# Refining a minibinder against Sigma-24

The starting design is a three-helix minibinder of 64 residues that lies across a largely helical surface of Sigma-24 from Marinilabiliaceae. All structures and shifts in binding described here are computed, and none has been checked by measurement.

Target sequence: MVQSDKELVNQILEGDIQSFETLVNEFKERVMNICYSYTNDLSDAEDISQEVFVEIFKSLRKFKGESSLSTWVFRIASNKSLDHIRKQKRTKRGAGLTSYINDFKNNDWSVDHMNHPDEEMMQNQRKELLYKGLSKLSGRQKEAFVLTQIEGMNQQMVSKMMNTSVKSVESLVMRARKKLKAILEKQIKEYL

Starting binder: SLMQFFKRIAAMSPEDRVRLARRLPREFDEVARRYEAGELDEPTAFSQLREIKRALMVVLAVSQ

Computed backbone of the complex, before any changes:
Amino acid sequence: MVQSDKELVNQILEGDIQSFETLVNEFKERVMNICYSYTNDLSDAEDISQEVFVEIFKSLRKFKGESSLSTWVFRIASNKSLDHIRKQKRTKRGAGLTSYINDFKNNDWSVDHMNHPDEEMMQNQRKELLYKGLSKLSGRQKEAFVLTQIEGMNQQMVSKMMNTSVKSVESLVMRARKKLKAILEKQIKEYL
Amino acid sequence: SLMQFFKRIAAMSPEDRVRLARRLPREFDEVARRYEAGELDEPTAFSQLREIKRALMVVLAVSQ
């Protein structure tokens, strides 16, 4: 790790927001070029580059100096750009903004996790087990369960999206919940 | 700009950051509701939702 990189990183970790601005100014053009190389769209590249710098600020404590700061930054930019491309493929199928809304609602934005790292770790393990269980469901049970229980959409909206009745959505969710319970109980036994 | 927003959030009290972090998801849901009700067109809704999400990400990152 370059000595000036180490000094800059330490200053940011000590809370010096001006040092973070120095990092942003140092990398913004190069990050923008990377994001543009993936998206071929300036508006998308600008959006992704802003998300890259938020992720850098959030994750800087995880930078161990085993690579150069620039390598670490560019890896984040590449990963964020690839994630965008995957979401863009879904958008081209006519579900873009609804998918964006659903992705937001599926994240845990609770401030309660700031002071409870052990609970956050167990919550992440539960999410992984849940998604593994969901992958074993197929068809409309998974769709109804995900849209109502994970995405938090109201049942009237989900019934419209699925071209079915609200009662059918309730029934699909109930059956999905029962099946997931059985799958997760089996997985928990195997995990332990 | 992103840096102006980071600086504003960093200057807030921890208490104000918590209040903002709780408010932003509600604002997101309201914009989403207006879009789904046909009250906002897709470009306008997308722009507002992106800004709200970005603001929330910054508040949580600064508050860690």

On the binder's first helix, Met3 and Phe6 cover a mostly nonpolar patch around target Phe20. On the second, Phe28 rests against target Tyr100, Ile101 and Phe104. The third helix runs from target Leu97 past Trp109 to Met114, also meeting target Asp47 and Gln50. Each round changes binder residues in the running best, initially this design.

1. What happens with Ala10Ile in the first helix and Phe46Trp in the third? The pair is predicted to improve binding and is kept. Isoleucine reaches target Ile17, where alanine had no stable contact. Tryptophan retains target Leu97 and Tyr100 and adds Gly96, while binder Arg50 gains a salt bridge to target Asp44. Extra buried surface may help, though neither change can be credited alone.

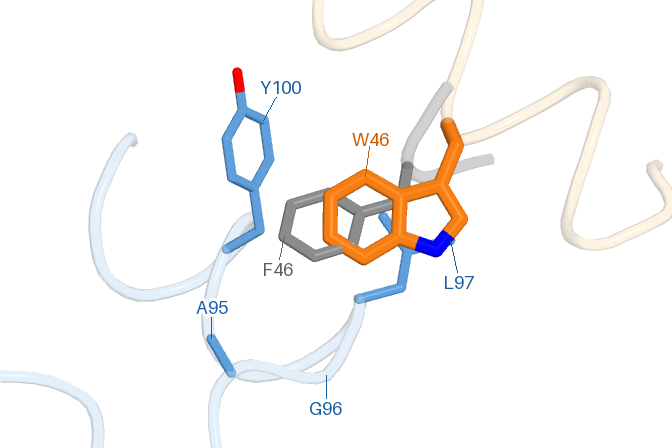
Phe46Trp beside target Gly96, Leu97 and Tyr100, with the old side chain gray, the new one orange and target residues blue. In every panel, a dashed line is a polar contact in that particular model; the discussion ignores those that don't recur across predictions.

2. How do Phe6Val, Lys53Tyr and Gln64Tyr fare? They are predicted to bind far worse and are dropped. The model cannot place this binder reliably, so only the old contacts offer clues. Phe6 lay against target Phe20, Val54 and Phe57, Lys53 paired with target Glu51, and Gln64 hydrogen-bonded to target Lys58 and Arg61. Losing the ring, the charge or the amide could each matter.

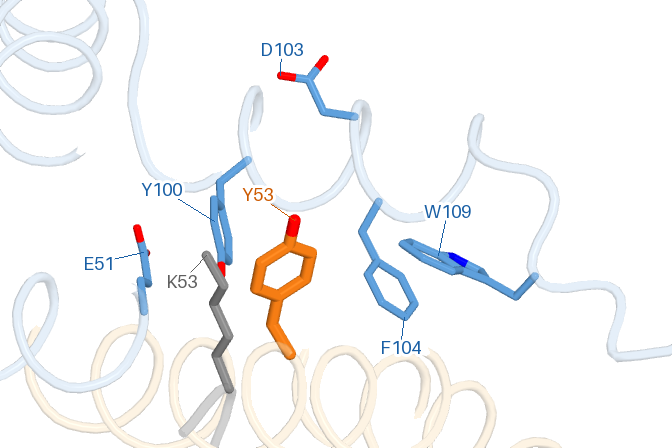
Lys53Tyr with target Glu51, Tyr100, Phe104 and Trp109.

3. Does Phe5Leu, in the first helix, make a difference? By the model, this design is more likely to bind, and it becomes the running best. Neither side chain touches the target consistently, so the contacts do not explain the gain.

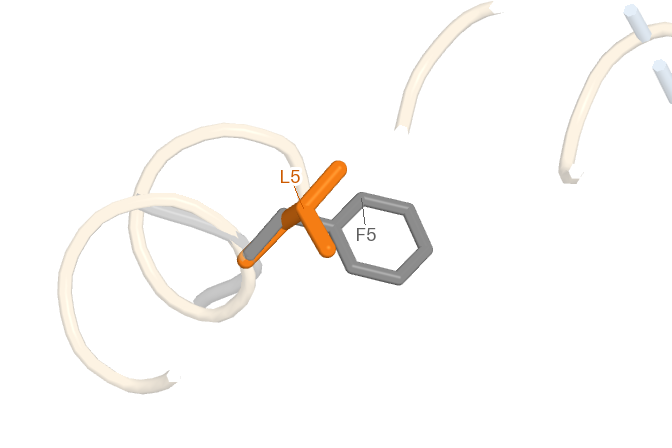
Phe5Leu, with no target residue near enough to draw.

4. What of Ser47Leu, Ile52Thr and Met57Val, all in the third helix? The set is far inferior by the score and is discarded. Positions 47 and 52 make no lasting target contact before or after. Valine at 57 keeps target Val54 and Trp109 but loses Glu51, as does binder Lys53. Its short, branched side chain may fit poorly, or the changes may weaken the helix.

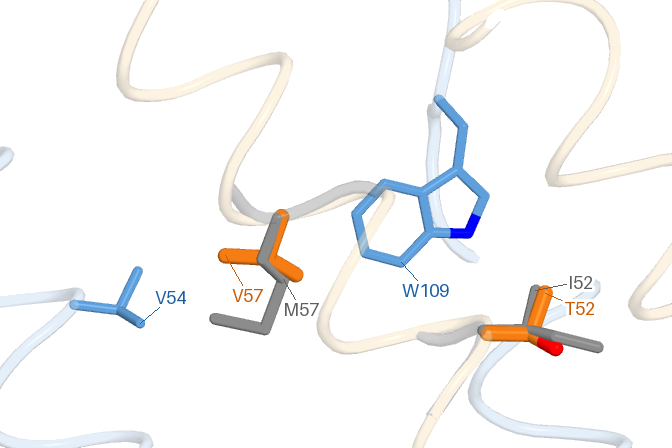
Met57Val and Ile52Thr with target Val54 and Trp109, the old binder overlaid on the new pose.

5. Where do Met3Arg, Tyr35Trp and Trp46Phe lead? They are predicted to be very damaging and are rejected. Met3 had touched target Ile17, Phe20 and Glu21, while both aromatic residues met target Leu97. No dependable complex emerges, and this round alone cannot separate the causes.

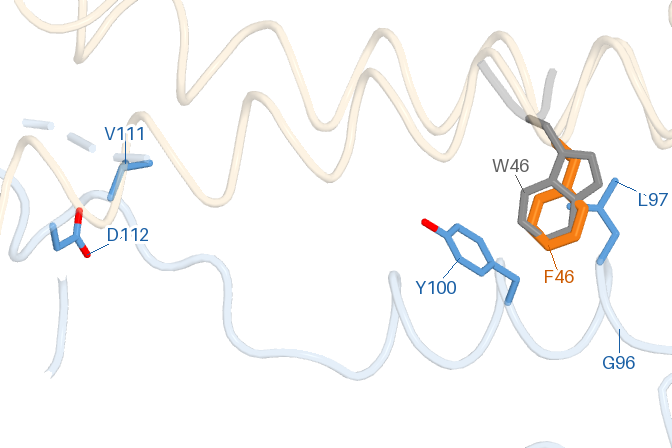
Trp46Phe near target Gly96, Leu97 and Tyr100.

6. How does the design respond to Phe28Asp, Arg54Glu and Val62Ile? It is predicted to bind much worse, so the running best stands. The binder shifts, and aspartate loses the ring's contacts with target Tyr100, Ile101 and Phe104. Glutamate gives up the salt bridge to target Asp47, which it may repel, and only grazes Gln50. Position 62 still meets target Phe57.

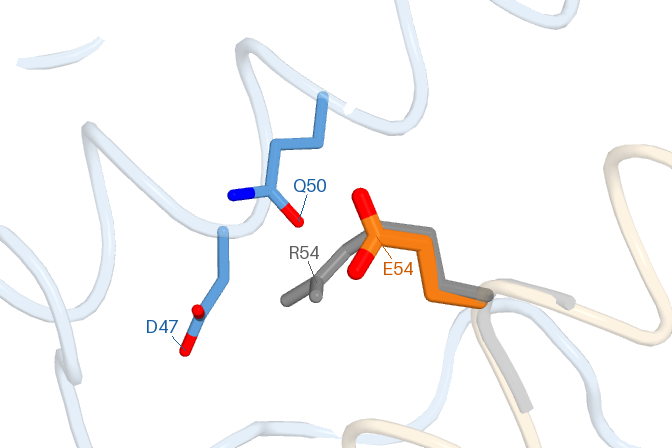
Arg54Glu with target Asp47 and Gln50.

7. What does Met3Arg do alone? It is predicted to impair binding severely and is not kept. The binder again has no reliable placement, so this change could by itself account for round 5. Methionine lay against target Ile17, Phe20 and Glu21, and the nonpolar part of that patch probably accepts a charged group poorly, despite the nearby glutamate.

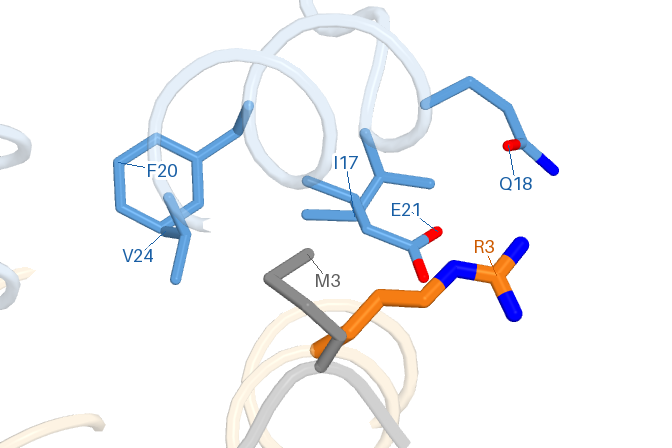
Met3Arg among target Ile17, Phe20, Glu21 and Val24.

8. What follows from Arg50Ala, Ala61Ser and Gln64Arg? The model finds binding far less likely, and the changes are dropped. Arg50 had formed a salt bridge with target Asp44 and touched Ser43, Asp47 and Tyr100, while the other two residues met target Lys58. Removing a positive charge from an acidic patch is a plausible cost, but there is no trustworthy new structure to inspect.

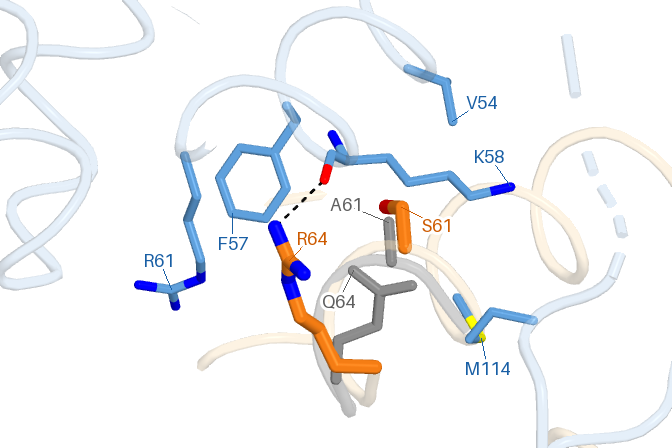
Gln64Arg and Ala61Ser near target Phe57, Lys58 and Arg61.

9. How about Ile10Ala, Trp46Leu and Arg54Leu? Together they are predicted to bind better and are carried forward. Alanine releases target Ile17, and Leu46 keeps only target Leu97. Leu54 stays against target Gln50, without arginine's hydrogen bond to it or salt bridge to Asp47. The binder shifts, however: its Leu2 reaches target Phe53, its Met3 reaches target Val24, and its Tyr35 hydrogen-bonds to the backbone of target Leu97. This new seating may outweigh the losses, which include both side chains from round 1.

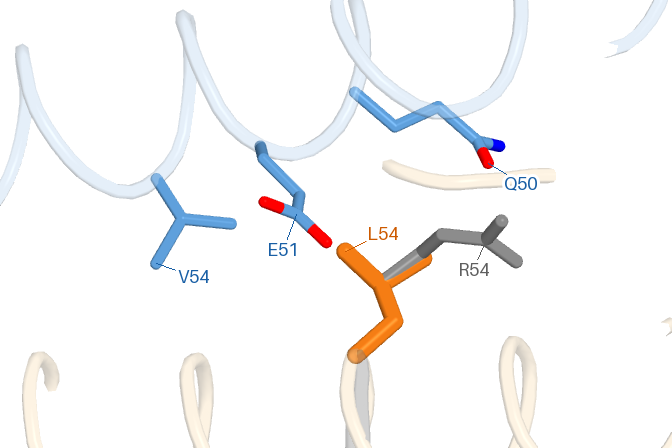
Arg54Leu with target Gln50, Glu51 and Val54, the old binder overlaid on the new pose.

10. What comes of Arg17Lys, Arg22Leu and Lys53His? By the score the result is much inferior, and it is set aside. Position 17 loses a faint contact with target Met114, while Leu22 settles against target Val111. Histidine keeps target Phe104 and Trp109 and hydrogen-bonds to Tyr100, but forfeits the salt bridge to Glu51. Being shorter and mostly neutral, it may be a poor substitute for lysine.

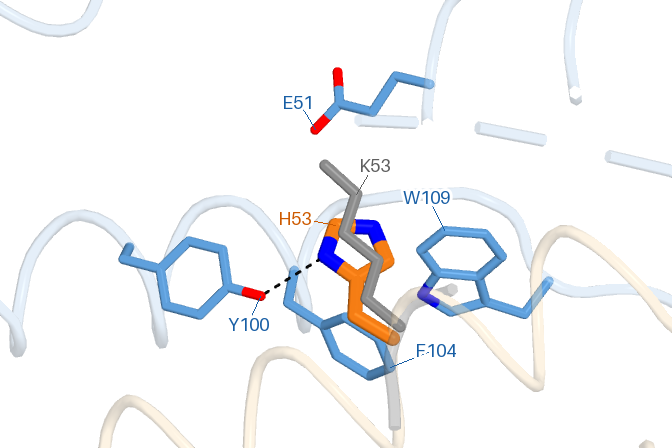
Lys53His with target Glu51, Tyr100, Phe104 and Trp109.

11. Do Phe6Ile and Ala21Glu help or hurt? They are predicted to impair binding and are left behind. Phenylalanine spanned target Ile17, Phe20, Val54 and Phe57, whereas isoleucine reaches only Phe20, suggesting that this patch suits a broad ring. Glutamate also loses alanine's contact with target Met114, so the cost may be shared.

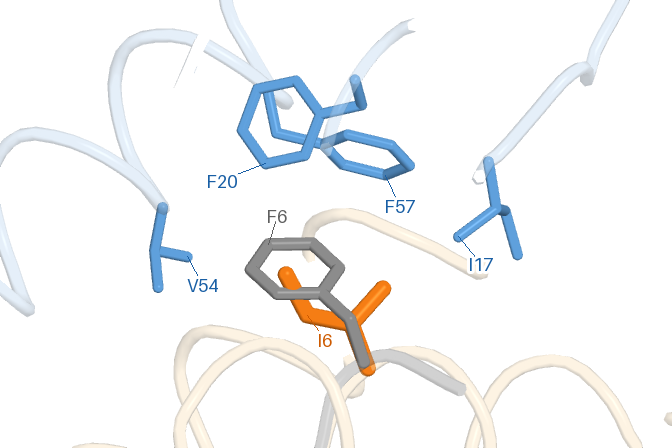
Phe6Ile among target Ile17, Phe20, Val54 and Phe57.

12. What is the effect of Arg22His, Leu46Gln and Leu56Phe? The trio is predicted to be highly damaging and is discarded. Position 22 loses a marginal contact with target Val111, and binder Tyr35 loses its hydrogen bond. Yet Gln46 still meets target Leu97, and Phe56 still meets target Phe104 and Trp109. The contacts explain little of so large a drop, though added polarity or crowding might contribute.

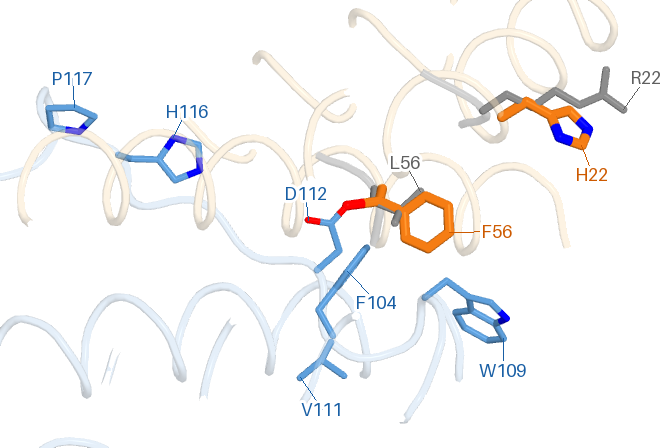
Leu56Phe and Arg22His near target Phe104, Trp109 and Val111.

13. How do Met3Asn, Leu60Phe and Val62Phe compare with the running best? This variant is far less likely to bind, by the model, and is rejected. Asparagine gains a hydrogen bond to target Asn25 but leaves Phe20. Phe60 keeps target Trp109 and loses Met114, while Phe62 meets target Phe57 more fully. The new contacts apparently do not repay the lost nonpolar ones.

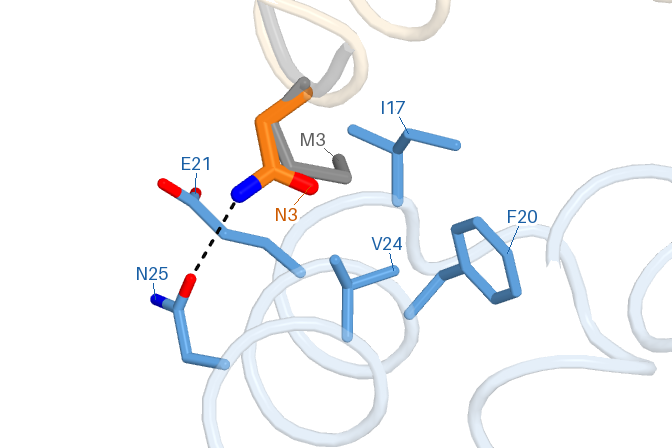
Met3Asn with target Phe20, Glu21, Val24 and Asn25.

14. What do Glu42Leu, Met57Phe and Ser63Met bring? Predicted binding is far worse, and none is kept. Position 42 lets go of target Gly96 and Leu97, position 57 of target Val54 and Trp109, and position 63 of target Met114. The binder moves, and even its unchanged Phe28 leaves target Tyr100, Ile101 and Phe104.

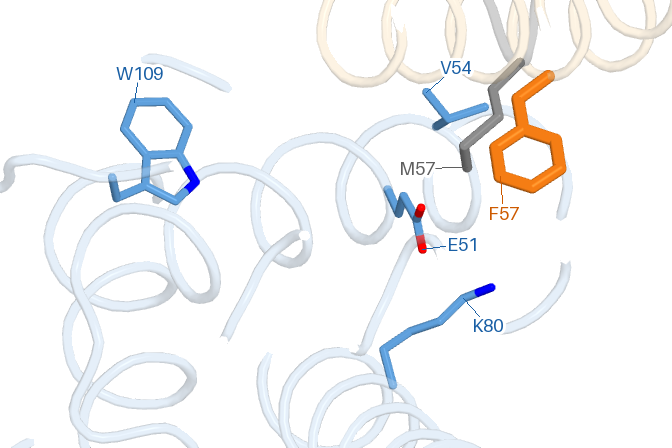
Met57Phe with target Glu51, Val54, Lys80 and Trp109.

15. And Met57Phe by itself? It is predicted to impair binding greatly, leaving the running best in place. The ring keeps target Glu51 and Val54 but misses Trp109, and binder Tyr35 loses its hydrogen bond. Flexible methionine probably threads between these target residues in a way that a rigid ring cannot.

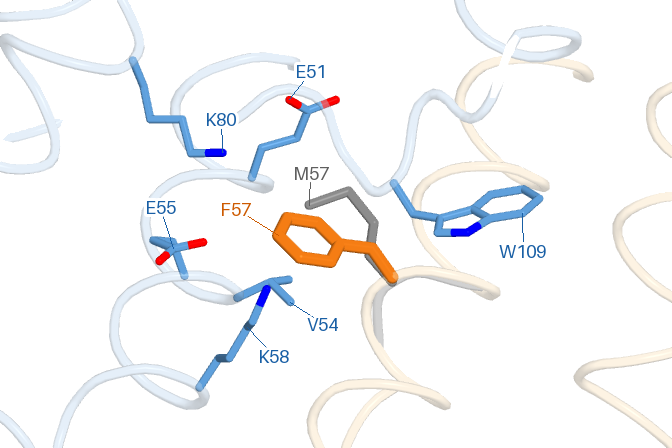
Met57Phe amid target Glu51, Val54, Glu55, Lys58 and Trp109.

16. What happens with Met3Ser, Met57Leu and Leu60Phe? The design is far inferior by the score and is dropped. Serine retains target Glu21 but loses Phe20 and Val24, and Leu57 loses target Val54. Phe60 keeps target Trp109 and Met114 this time and adds Ser110. The missing methionines seem the likelier cause, although neither change is isolated here.

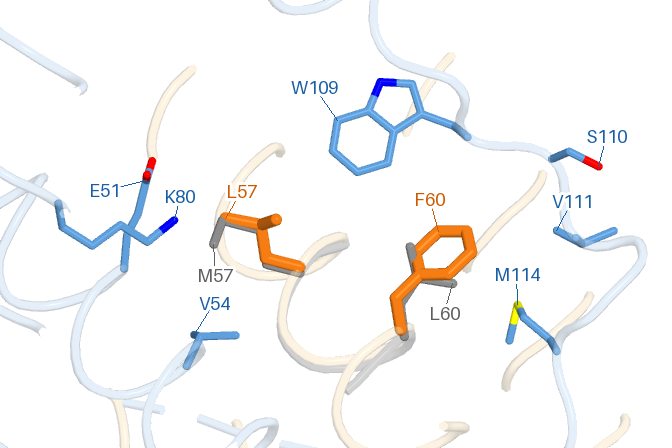
Leu60Phe and Met57Leu near target Glu51, Val54, Trp109, Ser110 and Met114.

The best design overall comes from round 9 and is predicted to bind far better than the start. It differs from the start by Phe5Leu, Phe46Leu and Arg54Leu.

Final binder: SLMQLFKRIAAMSPEDRVRLARRLPREFDEVARRYEAGELDEPTALSQLREIKLALMVVLAVSQ

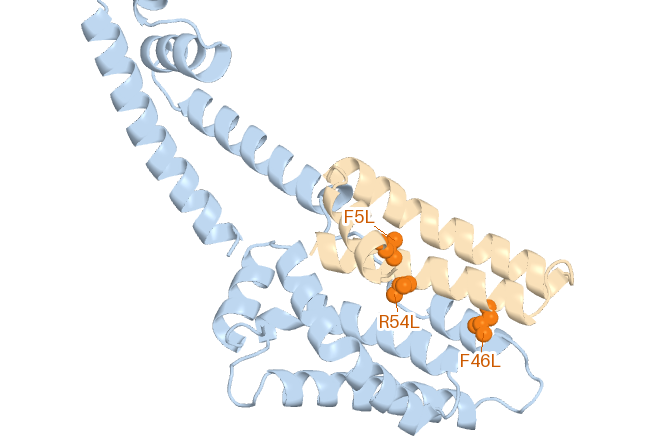
The final complex, with the target pale blue, the binder pale orange and side chains that differ from the start as orange spheres.

The predictions favor a binder that covers this target's nonpolar patches with side chains of matching shape. Single changes give the firmest support to Met3, against target Phe20 and Val24, and to Met57, between target Val54 and Trp109. They also favor leucine at position 5, for reasons the contacts leave open.

Combined changes suggest keeping Phe6 against target Phe20 and Phe57, Phe28 against target Tyr100 and Phe104, and leucines at 56 and 60 around target Trp109. Positive charge appears useful at Arg50, facing target Asp44 and Asp47, and at Lys53, facing target Glu51. Leucine serves at 46 and 54, in a pose where binder Tyr35 bonds to the target backbone.

The predictions argue against charged or small polar residues at binder position 3, a ring or probably a branched side chain at 57, and smaller residues at 6 and 28. They also caution against trading established nonpolar contacts or the salt bridges at 50 and 53 for a new hydrogen bond.